The target was a DUF2591 domain-containing protein from Gammaproteobacteria: MNVATLEGKELDYWMYKHACEVLENNGTKEEFESGYADGRFHFCEDKALLPDLLETYTINLQRLAGEWLASTSGHSYYADSPLVAANRLVIALRFGSNVEE

The starting design was a minibinder of 76 residues: MSREEELLAQLRNLDERLAVNDAKYRAAAEEMEAGGEGDNSEAFERLLSRFRRVRQFLQFQRIFVKAQLRMRQERQ

Structure prediction before any mutation:
């Protein structure tokens, strides 16, 4: 599946996979997994994530032609919302431009 | 200790580790500048790059600890 087309539950799933990799040795992973399984995390709709993602990955946001472009380190992704664009970019930085599941 | 208190303790621990890492970055950057364009500039750049990567890792962990706190607080 092309990362540029990820949205909704598919986008949330790949953010969840990335988060699980990072949280492995944190000690909070089990509660995180339970919350995700219960449908309580919606990363592509959680506006509180955006400032932290921009800072963490040094993401630049631009409004272009009625869309949002998120870019860093020579990589970029478009979406109708800046949060979706940033999530796509973060996933692509970890998994590349195509994901399978 | 309640689950919320555990998450807050994790957040404090991450903030402390970020502050230590940021202080190390600043000290290395100041030492590199004070030493001029000497033969150690490549070593300092590698060190600065390492501190930047550690910062990103800690910040990303912090994002999800904060998300877990929001989830629990919204259920209250």
């Amino acid at each position: 599946m092309n990362v540029a087309t990820l949205e909704g539950k598919e986008l949330d799933y790949w953010m969840y996979k990335h988060a699980c990799e990072v949280l492995e040795n944190n000690g909070t992973k089990e509660e995180f997994e339970s919350g995700y399984a219960d449908g309580r995390f919606h990363f592509c709709e959680d506006k509180a994530l955006l400032p932290d993602l921009l800072e963490t990955y040094t993401i630049n946001l631009q409004r272009l032609a009625g869309e949002w472009l998120a870019s860093t380190s020579g990589h970029s992704y478009y979406a109708d919302s800046p949060l979706v664009a940033a999530n796509r970019l973060v996933i692509a930085l970890r998994f590349g431009s195509n994901v399978e599941e | 200790m309640s689950r919320e208190e555990e998450l807050l303790a994790q957040l404090r621990n991450l903030d402390e580790r970020l502050a230590v890492n940021d202080a190390k970055y600043r000290a290395a950057a100041e030492e590199m500048e004070a030493g001029g364009e000497g033969d150690n500039s490549e070593a300092f750049e590698r060190l600065l790059s390492r501190f930047r990567r550690v910062r990103q890792f800690l910040q990303f962990q912090r994002i999800f600890v904060k998300a877990q706190l929001r989830m629990r607080q919204e259920r209250q």

The site was a mostly helical surface with a hydrophobic centre, including target Ala19, Val22, Leu23, Phe32, Phe43, Leu53 and Tyr57, bordered by the acidic Glu31, Asp46, Asp52 and Glu55. The binder laid helix 2 across it, while helix 1 reached target Thr28 and Glu31. All structures and binding outcomes described here were computed, not measured. Each mutant was built from and compared with the template, the best design so far, which was initially the starting design.

The first mutant combined Q56L and R70N on helix 2. Binder Gln56 had packed against target Tyr57, while Arg70 had formed a salt bridge with target Asp46 and rested on Ala48. With both replacements present, the binder's hold was predicted to loosen. No reliable pose emerged. Asparagine is short and neutral, so loss of the salt bridge was a plausible cause, although the replacements were not separated.

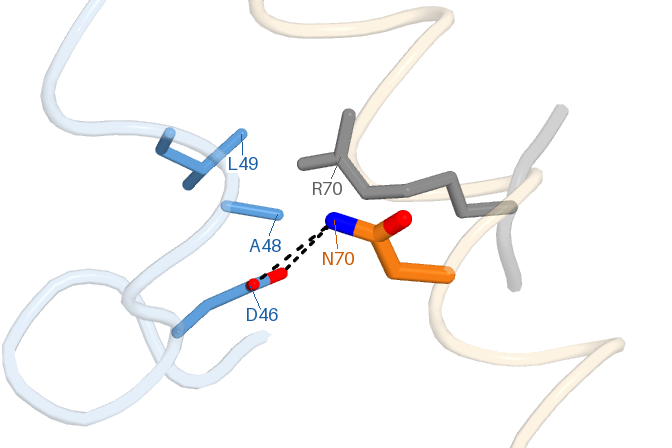
R70N near target Asp46, Ala48 and Leu49, with the old side chain in gray, the new one in orange and target residues in blue. In every panel, a dashed line is a polar contact in that particular model; the text goes by what most predictions agree on, which may be fewer bonds.

F57S and K66D replaced a helix 2 ring that had touched target Val22 and a lysine that had paired with target Asp52. For this mutant, predicted affinity declined, and the binder could not be placed with confidence. Serine offered little nonpolar surface, and aspartate would have set like charges together; either could have contributed.

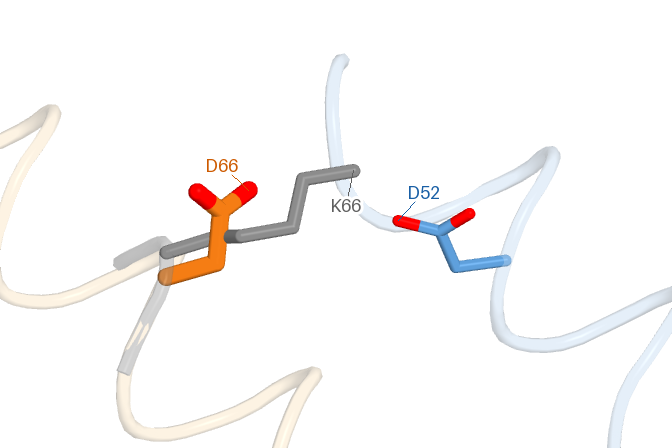
K66D beside target Asp52.

R70Q alone substituted a neutral amide for the arginine that had bridged to target Asp46. The prediction flagged affinity as down. The new contacts were uncertain, but the result suggested that hydrogen-bonding ability could not stand in for arginine's charge and reach.

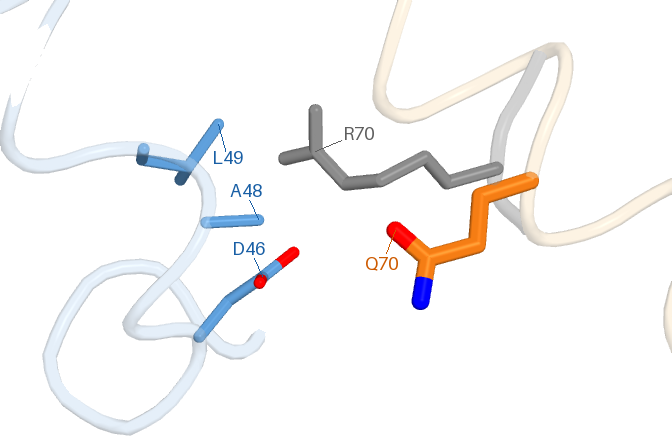
R70Q with target Asp46, Ala48 and Leu49.

Q10L and F64H altered both helices. Binder Gln10, on helix 1, had lain against target Thr28, and Phe64, on helix 2, among target Ala19, Leu23, Phe32 and Phe43. In the modelled complex, the pair was an affinity-reducing change. No dependable arrangement was found. Polar histidine probably suited the hydrophobic pocket poorly, though Q10L may have shared the blame.

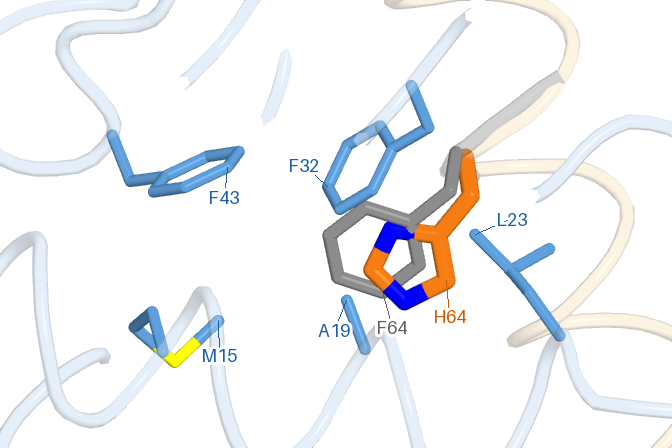
F64H laid onto the template's pose, among target Met15, Ala19, Leu23, Phe32 and Phe43.

Q10S shortened the side chain next to target Thr28, and its partner R70D reversed the charge facing target Asp46. Predicted affinity was classed as compromised, and the binding geometry was unresolved. Repulsion between the aspartates was a reasonable inference, but the serine's part was unknown.

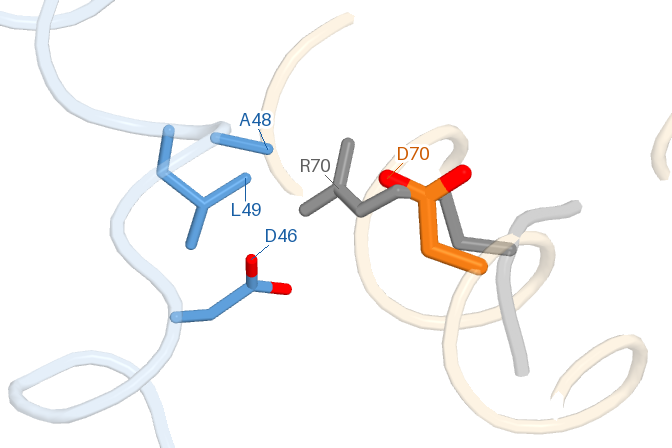
R70D near target Asp46, Ala48 and Leu49.

Q10M exchanged the glutamine at target Thr28 for a nonpolar side chain of similar length. The takeaway was that predicted binding deteriorated. There were no trustworthy new contacts to explain why, although the amide may have suited the threonine's polar surroundings better.

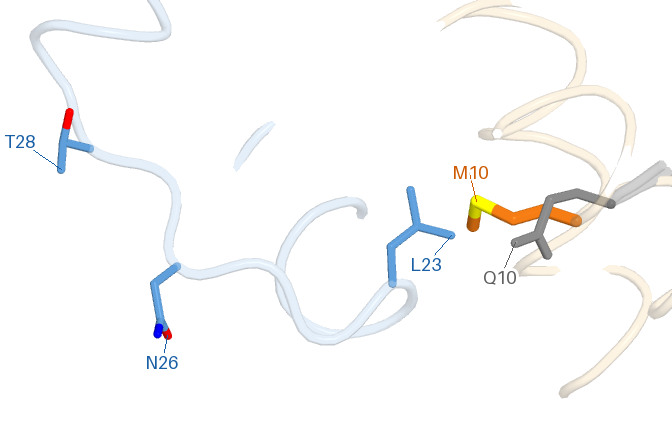
Q10M with target Leu23, Asn26 and Thr28.

Q68K introduced a positive charge on helix 2, where glutamine had leaned on target Phe32. With lysine present, the binder's grip was expected to weaken. Its placement was uncertain. One possible cost was stripping water from a charged group beside a hydrophobic surface.

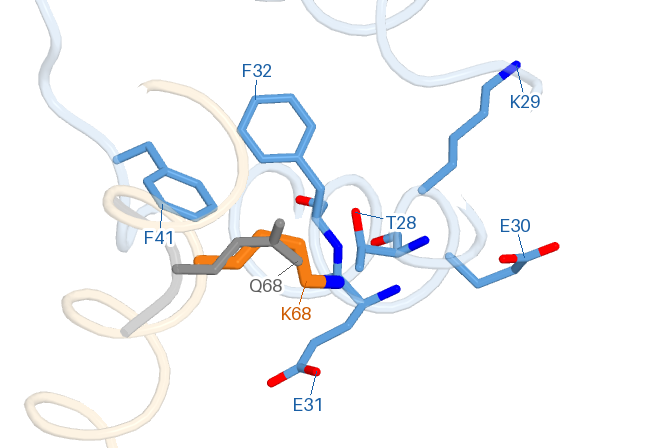
Q68K laid onto the template's pose, near target Thr28, Glu31, Phe32 and Phe41.

L14A was paired with I63N. Binder Leu14, on helix 1, had made no consistent target contact, whereas Ile63, on helix 2, had packed against target Asp52 and Leu53. For this mutant, computed affinity fell, and no clear pose was obtained. Asparagine may have covered Leu53 poorly, or alanine may have weakened the binder's own packing.

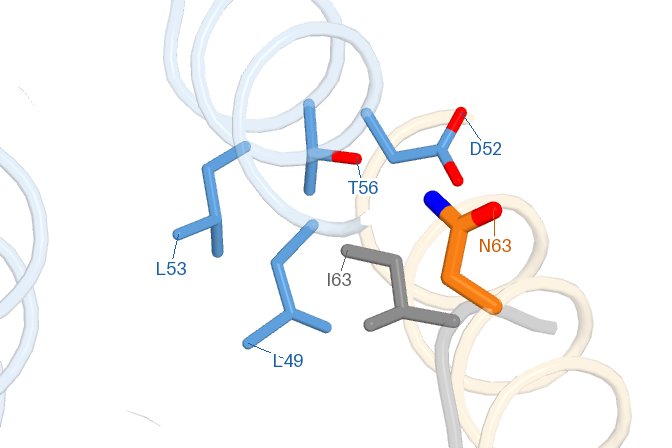
I63N laid onto the template's pose, with target Leu49, Asp52, Leu53 and Thr56.

R70Q and R75Q neutralized arginines toward the end of helix 2. Binder Arg70 had attracted target Asp46, while Arg75 had lain against the like-charged target Arg40. Affinity was marked down in the prediction, with no reliable structure to inspect. Any relief of repulsion at Arg40 apparently failed to offset R70Q, which had already been unfavorable alone.

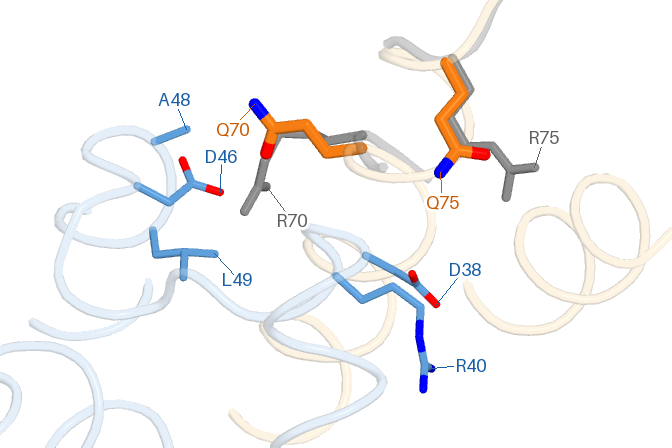
R70Q and R75Q with target Asp38, Arg40, Asp46, Ala48 and Leu49.

K66G removed the side chain that had formed a salt bridge with target Asp52. For the complex, this was computed to be an affinity-reducing replacement. The pose was left in doubt. Glycine cannot pair with aspartate and also tends to destabilize helices, so both effects may have operated.

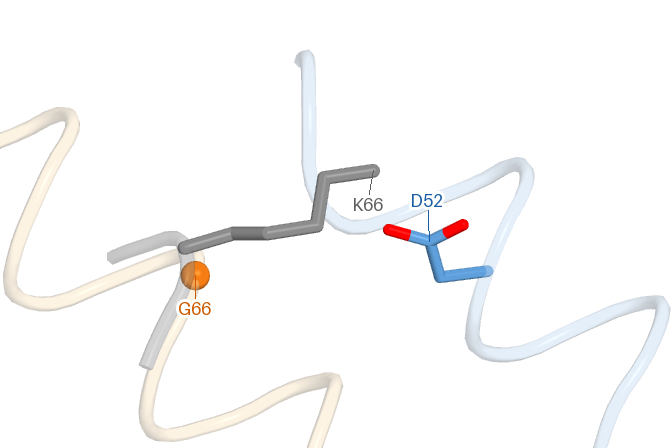
K66G beside target Asp52.

R70F put an aromatic ring where arginine had met target Asp46 and Ala48. Its predicted affinity fell into the compromised class, and its contacts could not be assigned. Bulk seemed no substitute for positive charge, an inference consistent with the asparagine, glutamine and aspartate mutants.

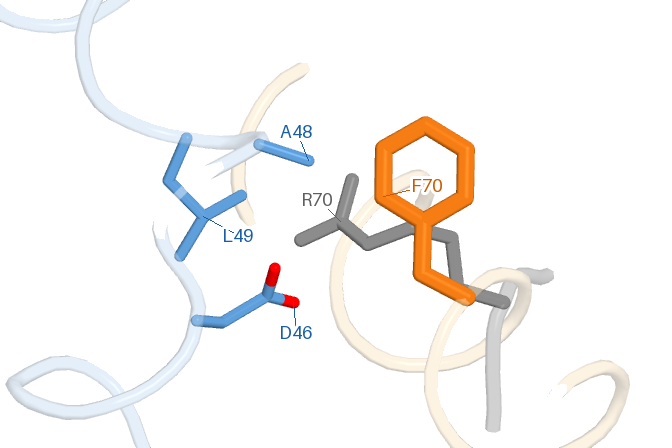
R70F near target Asp46, Ala48 and Leu49.

Q10N and K66L shortened the amide at target Thr28 and made the partner of target Asp52 nonpolar. The upshot was poorer predicted binding, without a convincing pose, so the starting design remained the template. Because leucine favors helices, the lost charge was the simplest explanation common to the position 66 mutants, though Q10N could also have mattered.

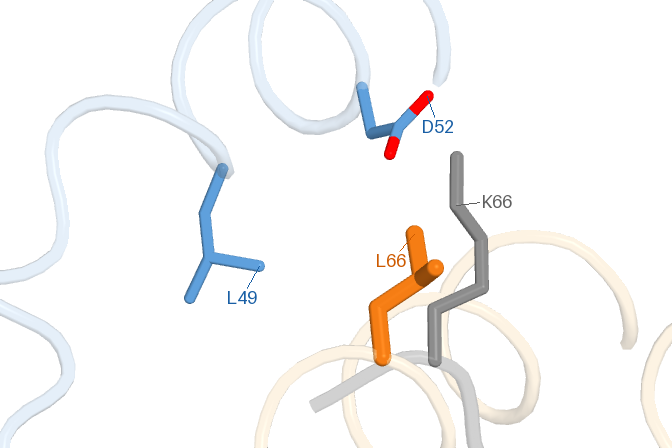
K66L with target Leu49 and Asp52.

F60L placed a smaller hydrophobic residue on helix 2, where phenylalanine had contacted target His18, Val22 and Tyr57. With leucine present, the binder's hold was predicted to tighten greatly. Leu60 kept Val22 and Tyr57, and the pose shifted. Binder Gln61 now reached target Leu23, Ile63 reached target Thr56, and Phe64 reached target Met15, while salt bridges from binder Arg3 to target Glu31 and from binder Arg55 to target Glu55 were lost. The smaller side chain probably let the helix settle more snugly into the hydrophobic centre, outweighing the losses at the rim. This mutant became the template.

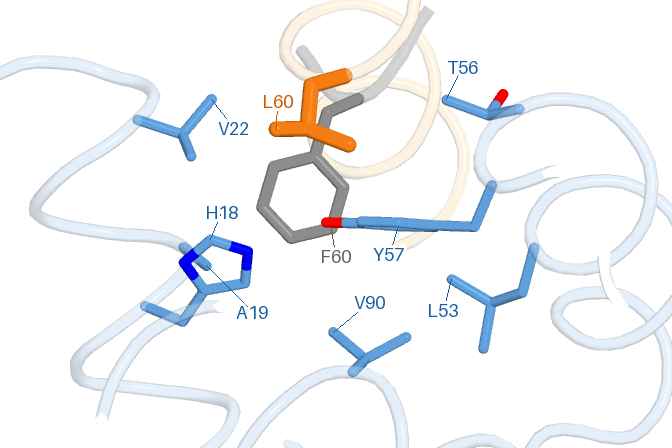
F60L among target His18, Ala19, Val22, Leu53, Thr56 and Tyr57.

Q10M and A67I were made on the new template, in which binder Gln10 only grazed target Leu23, and Ala67, on helix 2, lightly touched target Phe43 and Asp46. For this mutant, predicted affinity declined sharply, and no credible pose remained. Branched isoleucine may have crowded a space suited to alanine, but Q10M had been unfavorable earlier and could not be excluded.

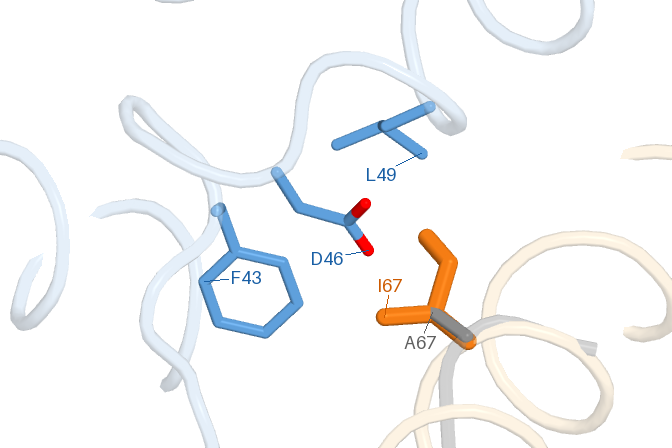
A67I near target Phe43, Asp46 and Leu49.

Q56I and Q68L made two helix 2 glutamines hydrophobic. In the template, Gln56 had scarcely reached target Thr56, and Gln68 had just brushed target Leu23. The prediction flagged affinity as strongly up. Ile56 packed against target Thr56 and Tyr57, and Leu68 against target Glu31 and Phe32. On helix 1, Arg3 regained its salt bridge to Glu31, and both Arg3 and Gln10 hydrogen-bonded to target Thr28. Binder Gln61 lost its hydrogen bond to the backbone of target Val22, while Ile63 and Phe64 lost contact with target Thr56 and His18, respectively. Better coverage of the target's aromatic rings was the likely benefit, although neither replacement could be credited alone. Both joined F60L in the template.

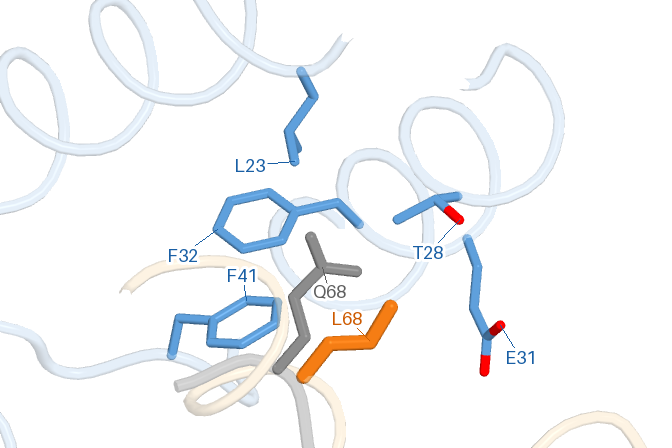
Q68L with target Leu23, Thr28, Glu31, Phe32 and Phe41.

R70Q was then made in this background, where the arginine still paired with target Asp46 and lay on Ala48. Predicted affinity was classed as reduced. Gln70 made only glancing contact with those residues, supporting the inference that the salt bridge mattered even with better packing elsewhere.

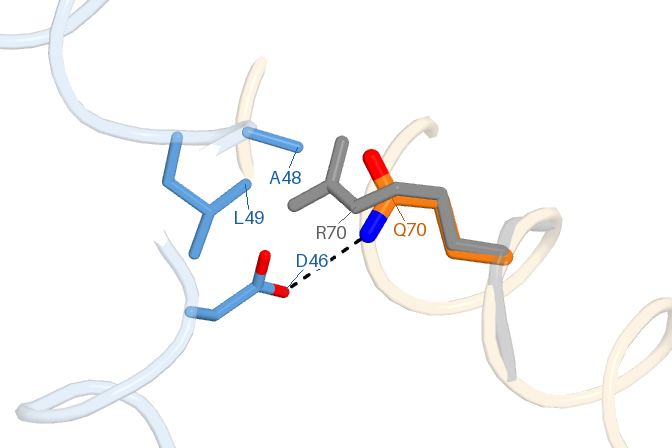
R70Q beside target Asp46, Ala48 and Leu49.

I63R put a long, charged side chain where isoleucine had rested against target Asp52 and Leu53. The finding was that modelled binding deteriorated severely. Arg63 kept its contact with Asp52 and added a salt bridge to it, but no longer covered Leu53. Binder Leu68 also lost target Phe32, and binder Arg17 lost its salt bridge to target Glu24. A new charge pair apparently could not repay the loss of hydrophobic packing, in keeping with the earlier mutant containing I63N.

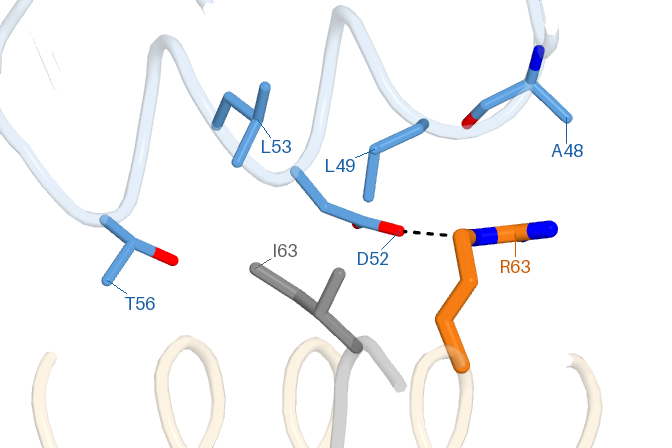
I63R among target Ala48, Leu49, Asp52, Leu53 and Thr56.

F64H was combined with R72L on helix 2. Binder Phe64 had nestled among target Met15, Ala19, Val22, Leu23, Phe32 and Phe43, and Arg72 had paired with target Glu31. In the computed complex, this was a strongly affinity-reducing change. His64 retained only Ala19, Leu23 and Phe32, and Leu72 made no lasting contact. Hydrogen bonds from binder Arg3 to target Thr28 and from the backbone of binder Met71 to target Arg40 also disappeared. Both a poorly filled pocket and the missing salt bridge were plausible causes.

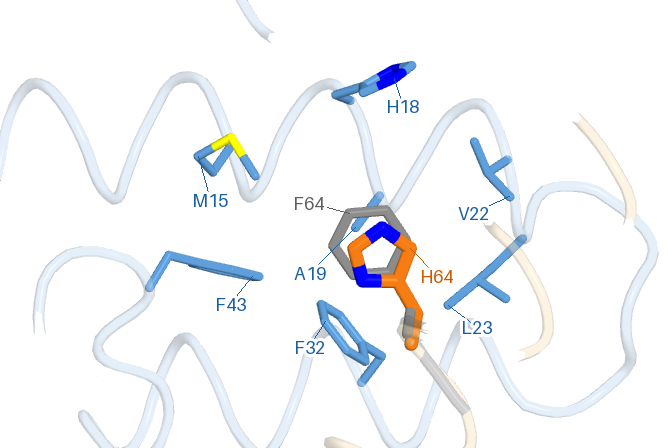
F64H among target Met15, His18, Ala19, Val22, Leu23, Phe32 and Phe43.

The best design overall carried Q56I, F60L and Q68L, and was predicted to bind far better than the starting design: MSREEELLAQLRNLDERLAVNDAKYRAAAEEMEAGGEGDNSEAFERLLSRFRRVRIFLQLQRIFVKALLRMRQERQ

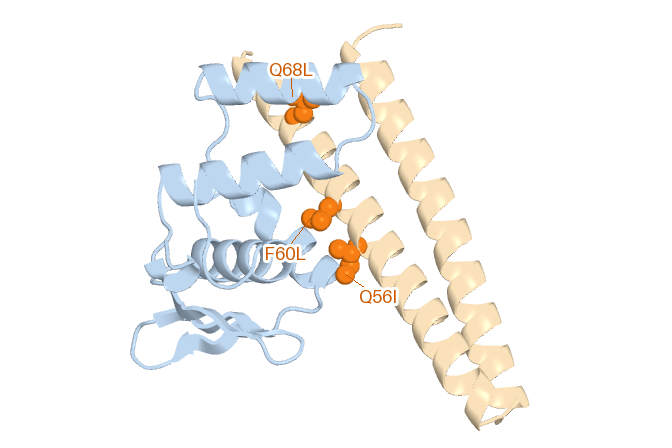
The whole final complex, with the target in pale blue, the binder in pale orange and the side chains that differ from the start as orange spheres.

Against this target, the predictions favored a hydrophobic stripe along binder helix 2, with side chains sized to fit. Phe64 filled the central pocket, Ile63 covered target Leu53, and leucine served much better than phenylalanine at position 60. Ile56 and Leu68, tested together, extended the stripe toward target Tyr57 and Phe32.

Around that stripe, the predictions favored positive side chains facing the acidic rim. The evidence was clearest for binder Arg70 with target Asp46 and binder Lys66 with target Asp52. Binder Arg3 and Arg72 also paired with target Glu31, and Arg17 with target Glu24, though none was tested alone. Glutamine remained the preferred residue at position 10, beside target Thr28. The changes to avoid were removing the positive charge at 66 or 70 and introducing one at 63 or 68. On the weaker evidence of paired replacements, the predictions also disfavored polar residues at 57, 63 and 64 and added bulk at 67.